Biochemist: The target is pyridoxamine 5'-phosphate oxidase from Pseudomonadota: MMDSSLKEKIIDIIDKTDDMTIATQRPDGFPQATTVSYVNDGTTIYFGTTDDAQKARNIDRDNKVSATINRPYSTWEDIVGLSLGGHAHRVTDKDEFDRIGALMMKKFPQIQNYEGFSDTPLSIFRVDPVVFSVLDYTQGFGHTETAKV

The starting design is a 93-residue minibinder: SMFLPGFIKMAAEQVDDPDLKQALLSLSRRLSGSDDADRIIQEAVKILKKVKSPDPDVIELKEVLKKYYRRARRRARRRGDDSFSEEDLEGLV

The two are predicted to dock like this:
């Protein structure tokens, strides 16, 4: 179980950022890294993609994933961000799907402007982190903390 | 949108009038399974005009439904159907 102050810092980073870069495993052994918009519930992260996207097929085959969430910075002394390792799961529960869909509409209201772009069915994936590495250079250049969930 | 049913459910939780709350929940279920989402959106606008809640989730739903309504109106007009009117949105928000 994570230290509570570090957990609060991790959640603060996740709460205040819109995009993450997620790495999934291709069948040929190369990682696929893509940037996705996400919502969260504490340290649990959700994103949407089309049912047949390469990343969705990758996760269905092997659900181990990694991701990074980084705040923008103008100088290296301001670097704040995290990386995680965890497991991704397709959300199949209707009530969970609806709850996360509401969060997505609330965080990204512009999504309704692009509904014609995504005529292909969307899926929601839940990312359950097992490990975080937190970079916080405001506490000193190179400052890093690691937490196991 | 696939997310609109969930958004309606979230906003309905903030509606005190039990009849209006149940009407919204029914629309959410129908929207999930319906081939005629545009008419359901038209019904949702009529119900939400009766909801006088200042709750931010309700207000946000009303704004979202304005956009879906206008889109439904555009689709209807392309097929020669003028039953969707911009005046239907007066007083919604």
């Amino acid at each position: 179980m994570m230290d509570s102050s570090l957990k609060e810092k991790i959640i603060d980073i996740i709460d205040k950022t819109d995009d993450m870069t997620i790495a999934t495993q291709r069948p040929d052994g190369f990682p696929q890294a893509t940037t996705v918009s996400y919502v969260n519930d504490g340290t649990t992260i959700y994103f949407g993609t089309t049912d047949d996207a390469q990343k969705a097929r990758n996760i269905d085959r092997d659900n181990k994933v990694s991701a990074t969430i980084n705040r923008p910075y103008s100088t290296w002394e301001d670097i704040v961000g995290l990386s995680l390792g965890g497991h991704a799961h397709r959300v199949t529960d209707k009530d969970e799907f609806d709850r996360i869909g509401a969060l997505m509409m609330k965080k990204f209201p512009q999504i309704q402007n692009y509904e014609g772009f995504s005529d292909t069915p969307l899926s929601i994936f839940r990312v359950d982190p097992v490990v975080f590495s937190v970079l916080d250079y405001t506490q000193g250049f190179g400052h890093t903390e690691t937490a196991k969930v | 949108s696939m997310f609109l049913p969930g958004f309606i459910k979230m906003a309905a939780e903030q509606v005190d009038d039990p009849d209006l709350k149940q009407a919204l929940l029914s629309l959410s279920r129908r929207l999930s399974g319906s081939d005629d989402a545009d008419r359901i959106i038209q019904e949702a606008v009529k119900i939400l005009k009766k909801v006088k809640s200042p709750d931010p989730d309700v207000i946000e739903l009303k704004e979202v439904l304005k956009k879906y309504y206008r889109r439904a109106r555009r689709r209807a007009r392309r097929r020669g159907d003028d039953s969707f009117s911009e005046e239907d949105l007066e007083g919604l928000v």

How does it sit?

Structural biologist: Every structure and outcome here comes from prediction rather than measurement. The binder lies against a mostly helical surface. Its helix 1 sets Phe3, Phe7 and Met10 on a hydrophobic patch around target Phe97, Ala102 and Met105, while its helix 4 reaches target Gln112 and Glu115. Binder Lys9 forms salt bridges with target Asp95 and Asp98, and binder Asp57 with target Lys106.

Biochemist: What does F3L/P5Y/Y68R do?

Structural biologist: It is predicted to be very damaging, with no reliable placement. Leucine may underfill the space binder Phe3 occupies among target Phe97, Met105 and Ile111, and arginine replaces a ring resting against target Gln112. Binder Pro5 hardly makes contact, but no swap can be singled out.

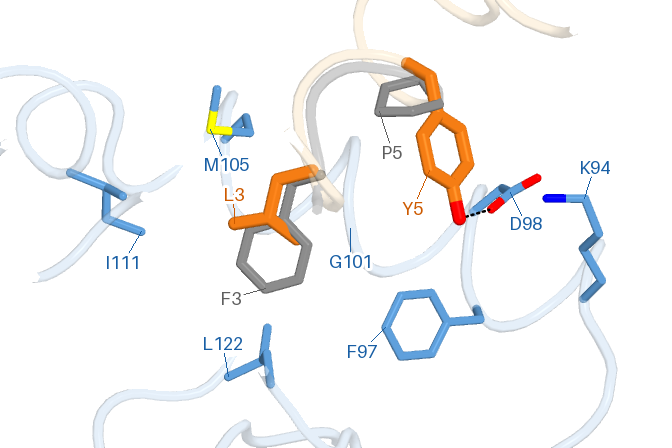
F3L and P5Y near target Phe97, Asp98 and Met105, with old side chains gray, new ones orange and target residues blue. Only one of the repeated predictions is pictured each time, with dashes for its possible hydrogen bonds; the description keeps to bonds found in a majority of the models.

Biochemist: And M2F/K9S/R71K?

Structural biologist: The calculation strongly disfavors it and finds no convincing complex. Serine cannot keep binder Lys9's salt bridges, lysine may pair differently with target Glu115, and a rigid ring may fit poorly where binder Met2 meets target Phe97 and Leu122.

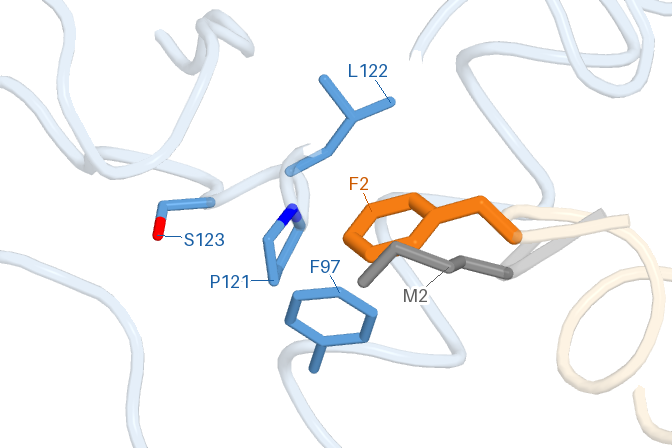
M2F beside target Phe97, Pro121 and Leu122.

Biochemist: How about S1F/Y68F?

Structural biologist: This mutant is predicted to be tolerated, with no real gain, so the start remains the incumbent. Binder Phe1 leans on target Glu115, which serine only grazes. Binder Phe68 keeps tyrosine's contacts with target Gln112 and Glu115, suggesting the hydroxyl is dispensable in this pose.

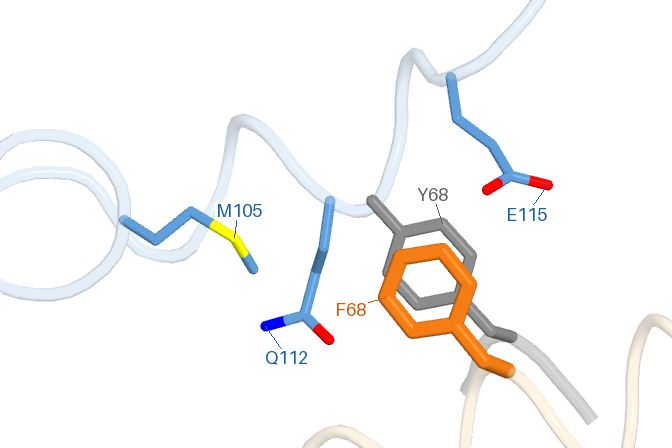
Y68F with target Met105, Gln112 and Glu115.

Biochemist: What happens with F3I/E60R/K67T?

Structural biologist: It is predicted to be advantageous and becomes the incumbent. Binder Ile3 retains target Phe97, Gly101, Met105 and Ile111 but gives up Met104, Leu122 and Ile124. On binder helix 4, Arg60 rests against target Pro109, whereas glutamate only brushes target Lys106, and Thr67 adds a hydrogen bond to target Gln112. Any of these could explain the gain.

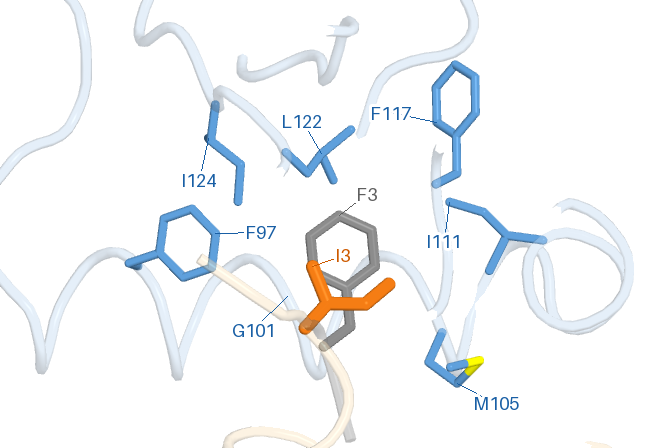
F3I among target Phe97, Gly101, Met105 and Ile111.

Biochemist: On that background, M10R/V64I/S85D?

Structural biologist: It is heavily disfavored by the calculation, and its placement is uncertain. Arginine brings charge to where binder Met10 lies against target Ala102 and Lys106, plausibly repelling the lysine. Binder Ile64 adds bulk where valine meets target Met105 and Gln112. Binder Ser85, in a loop, has no stable contact to lose.

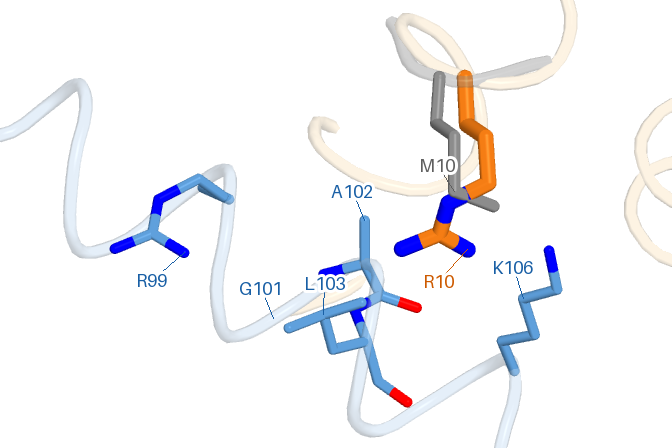
M10R laid onto the earlier design's pose, near target Ala102 and Lys106.

Biochemist: What of F7W/R75K?

Structural biologist: The pair is predicted to be severely damaging, and no dependable pose emerges. Binder Phe7 sits against target Ala102 and Met105, where tryptophan may be too large. Binder Arg75 makes no lasting contact, so suspicion falls on tryptophan, without proof.

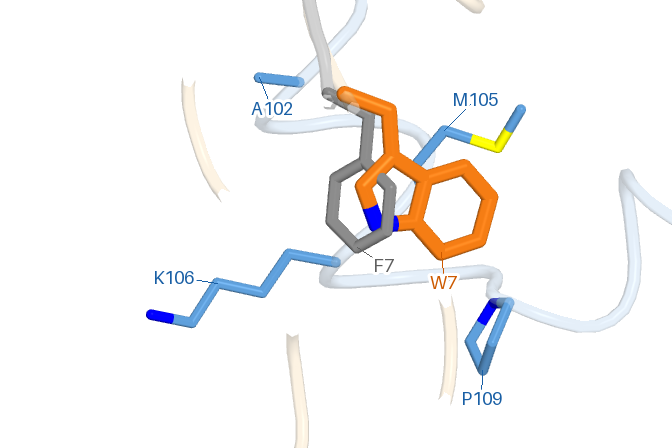
F7W beside target Ala102, Met105 and Lys106.

Biochemist: And S32E/R71H?

Structural biologist: The calculation sharply disfavors this mutant, leaving its position unresolved. Ser32, on binder helix 2, hydrogen-bonds to target Lys94, a spacing glutamate may overshoot. Binder Arg71 bonds to the target's Gln112 backbone and pairs with its Glu115; shorter, mostly neutral histidine is unlikely to do both.

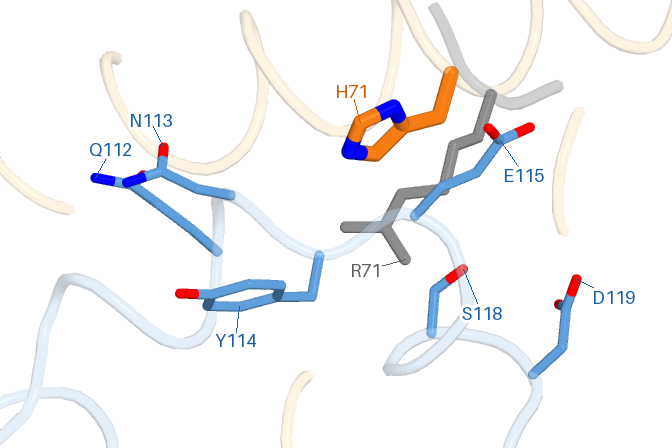
R71H near target Gln112, Glu115 and Asp119.

Biochemist: How does S1F/R60T/R78E fare?

Structural biologist: It is favored by the calculation, and all three swaps carry forward. Binder Phe1 keeps serine's contact with target Phe97 and backbone hydrogen bond to target Leu122, and adds target Lys94, perhaps burying more nonpolar surface. Binder Met2 gains target Thr120 and Pro121, and binder Ile3 gains target Leu122. Binder Thr60 largely lets go of target Pro109, and binder position 78 still lacks a steady partner. The amino terminus is the likeliest contributor, though it is not isolated.

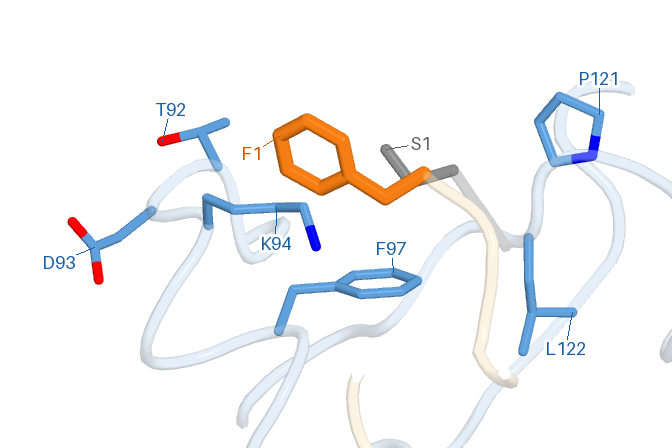
S1F with target Lys94, Phe97 and Leu122.

Biochemist: What about F1S/I3F/Y68F?

Structural biologist: It is predicted to be very damaging. Binder Ser1 loses target Lys94, Phe97 and Leu122, merely skimming Ser118. Binder Phe3 gains target Met104 and Ile124 but loses Phe97. Binder Phe68 shifts to target Met105 and Gln112, without tyrosine's hydrogen bond to the target's Ser118 backbone, and binder Arg71 loses its salt bridge to target Asp119. Both ends of the interface seem to suffer.

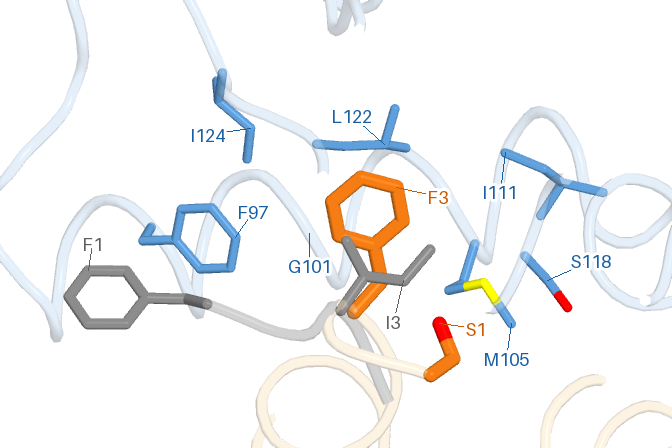
I3F and F1S with target Phe97, Met105 and Ser118.

Biochemist: And G6K/D57Y/V64Y?

Structural biologist: The calculation strongly disfavors it, giving no credible arrangement. Binder Tyr57 cannot keep the salt bridge to target Lys106, and binder Tyr64 may crowd target Met105 and Gln112. Binder Gly6 lies just within reach of target Asp98 and Ala102, possibly leaving little room for lysine.

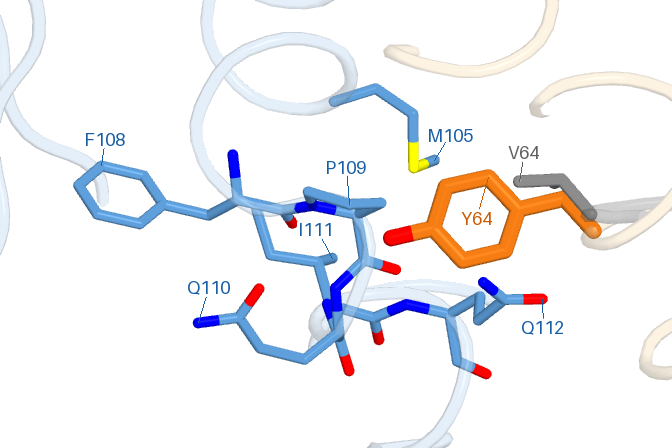
V64Y laid onto the earlier design's pose, near target Met105, Pro109 and Gln112.

Biochemist: What comes of M2L/P5K/G6F?

Structural biologist: That mutant is predicted to be highly damaging and cannot be placed reliably. Branched leucine may disturb binder Met2's fit along target Asp119, Thr120 and Pro121. Binder Lys5 would put like charge near target Lys94, and a ring replacing binder Gly6 could push the facing helices apart.

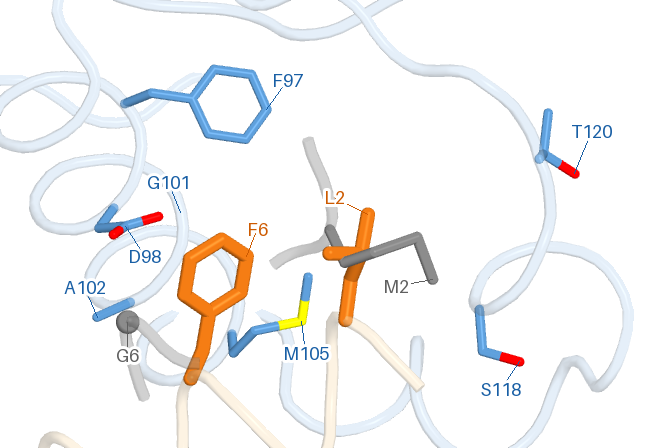
M2L and G6F with target Asp98, Ala102 and Thr120.

Biochemist: How about F7M/T67K/Y68H?

Structural biologist: It is strongly disfavored by the calculation. Binder Met7 keeps target Met105 but drops Ala102 and Lys106. Binder Lys67 hydrogen-bonds to target Asn113, where threonine bonds to Gln112. Binder His68 still touches target Ser118 but lacks the backbone hydrogen bond, and binder Ile3 loses target Phe97 and Ile111. This mutant alone cannot apportion blame.

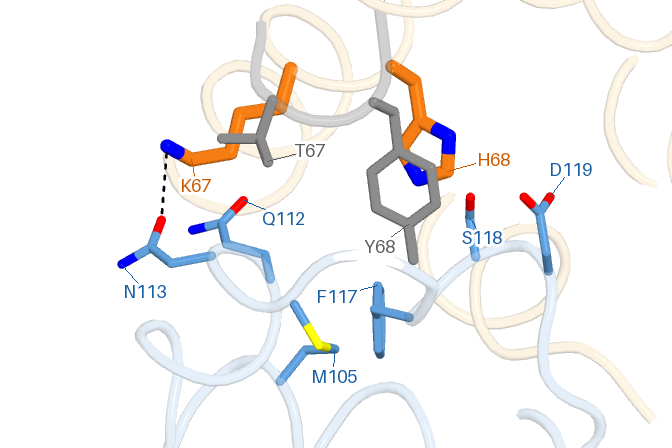
Y68H and T67K near target Gln112, Asn113 and Ser118.

Biochemist: And F1S/F7M?

Structural biologist: The pair is predicted to be severely damaging, with no trustworthy pose. It removes the binder ring against target Lys94 and Phe97, and the one against target Ala102, Met105 and Lys106, which may sacrifice too much nonpolar contact.

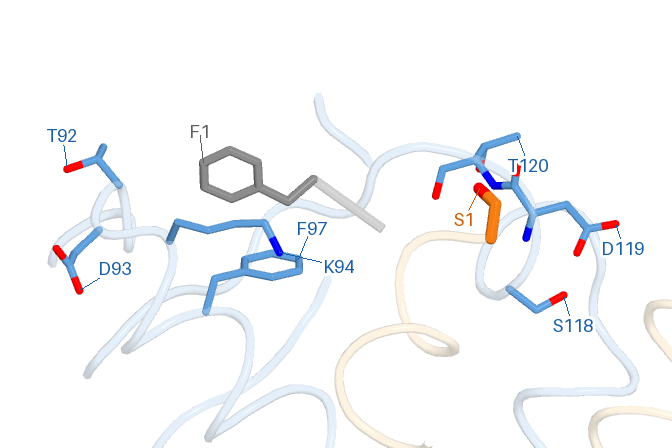
F1S laid onto the earlier design's pose, near target Thr92, Lys94 and Phe97.

Biochemist: What does G6N/K9R/D57Q do?

Structural biologist: The calculation disfavors it by a wide margin and settles on no clear complex. Neutral glutamine forfeits binder Asp57's salt bridge to target Lys106. Binder Arg9 keeps the charge that pairs with target Asp98 but alters its geometry, and binder Asn6 may crowd target Ala102.

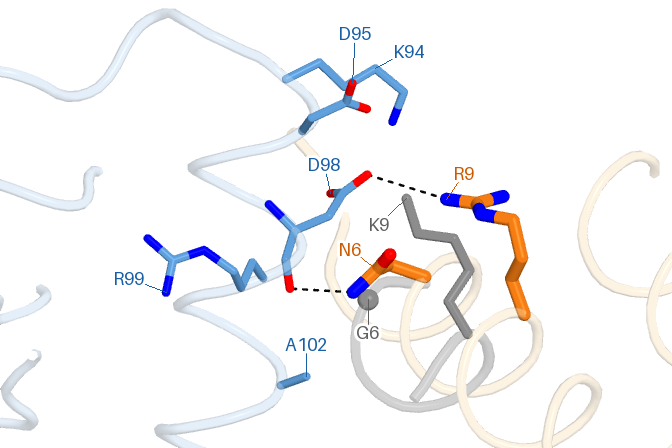
K9R and G6N with target Asp95, Asp98 and Ala102.

Biochemist: And F7M/T67K?

Structural biologist: It is predicted to be advantageous and becomes the incumbent. Binder Met7 retains only target Met105, and binder Lys67 lies against target Gln112 without threonine's hydrogen bond. The benefit may arise elsewhere: binder Phe1 gains target Thr92, binder Met10 gains target Leu103, and binder Glu63 hydrogen-bonds to target Gln112. However, the backbone bond to target Leu122 goes, as do binder Met2's contacts with target Asp119 and Thr120, so contacts explain it only partly.

This mutant differs from F7M/T67K/Y68H only in keeping binder Tyr68, which pins that loss on histidine in this background. It also suggests that F1S is the trouble in F1S/F7M.

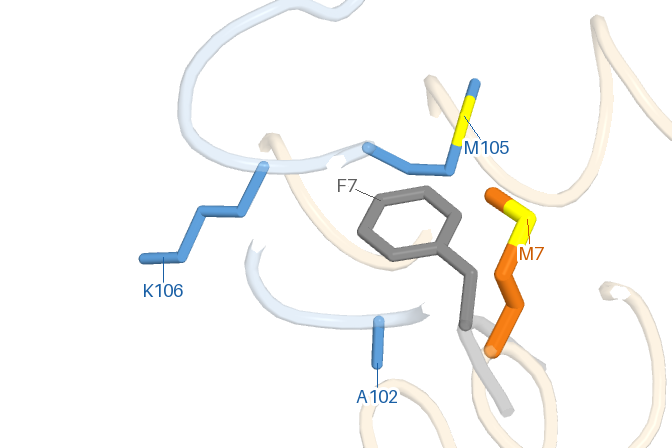
F7M beside target Ala102, Met105 and Lys106.

Biochemist: Which design comes out best overall?

Structural biologist: That one, which the calculation favors far above the start. It carries S1F/F3I/F7M/E60T/R78E, with binder position 67 back to lysine: FMILPGMIKMAAEQVDDPDLKQALLSLSRRLSGSDDADRIIQEAVKILKKVKSPDPDVITLKEVLKKYYRRARRRARERGDDSFSEEDLEGLV

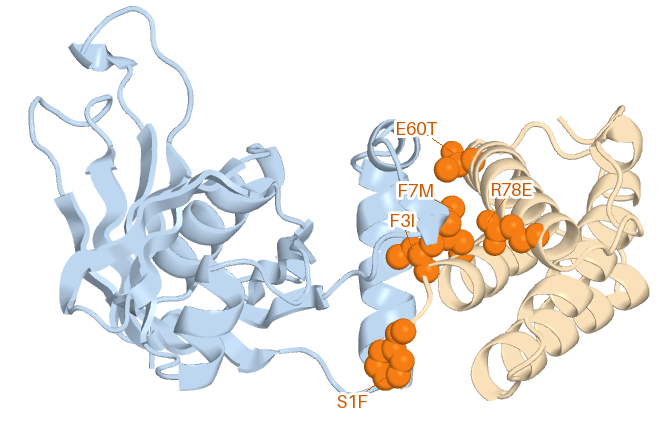
The final complex, with the target pale blue, the binder pale orange and side chains that differ from the start as orange spheres.

Biochemist: So what does this target want from a binder?

Structural biologist: The predictions favor a hydrophobic center with matched polar edges. At the center, that means an aromatic ring at binder position 1 against target Thr92, Lys94 and Phe97, then medium-sized nonpolar side chains, binder Ile3, Met7 and Met10, covering the target helix from Gly101 to Lys106.

At the edges, they favor binder Lys9 opposite target Asp95 and Asp98, binder Ser32 bonding to target Lys94, and binder Asp57 opposite target Lys106. Binder Glu63, Val64 and Lys67 surround target Gln112, binder Tyr68 lies against target Phe117 and Ser118, and binder Arg71 and Arg74 pair with target Asp119.

The clearest thing to avoid is histidine at binder position 68. The predictions also disfavor mutants that strip the binder's Phe1 ring, enlarge its Gly6 or Val64, put tryptophan at 7 or arginine at 10, or remove its salt bridges, although those lessons are inferred from swaps made together.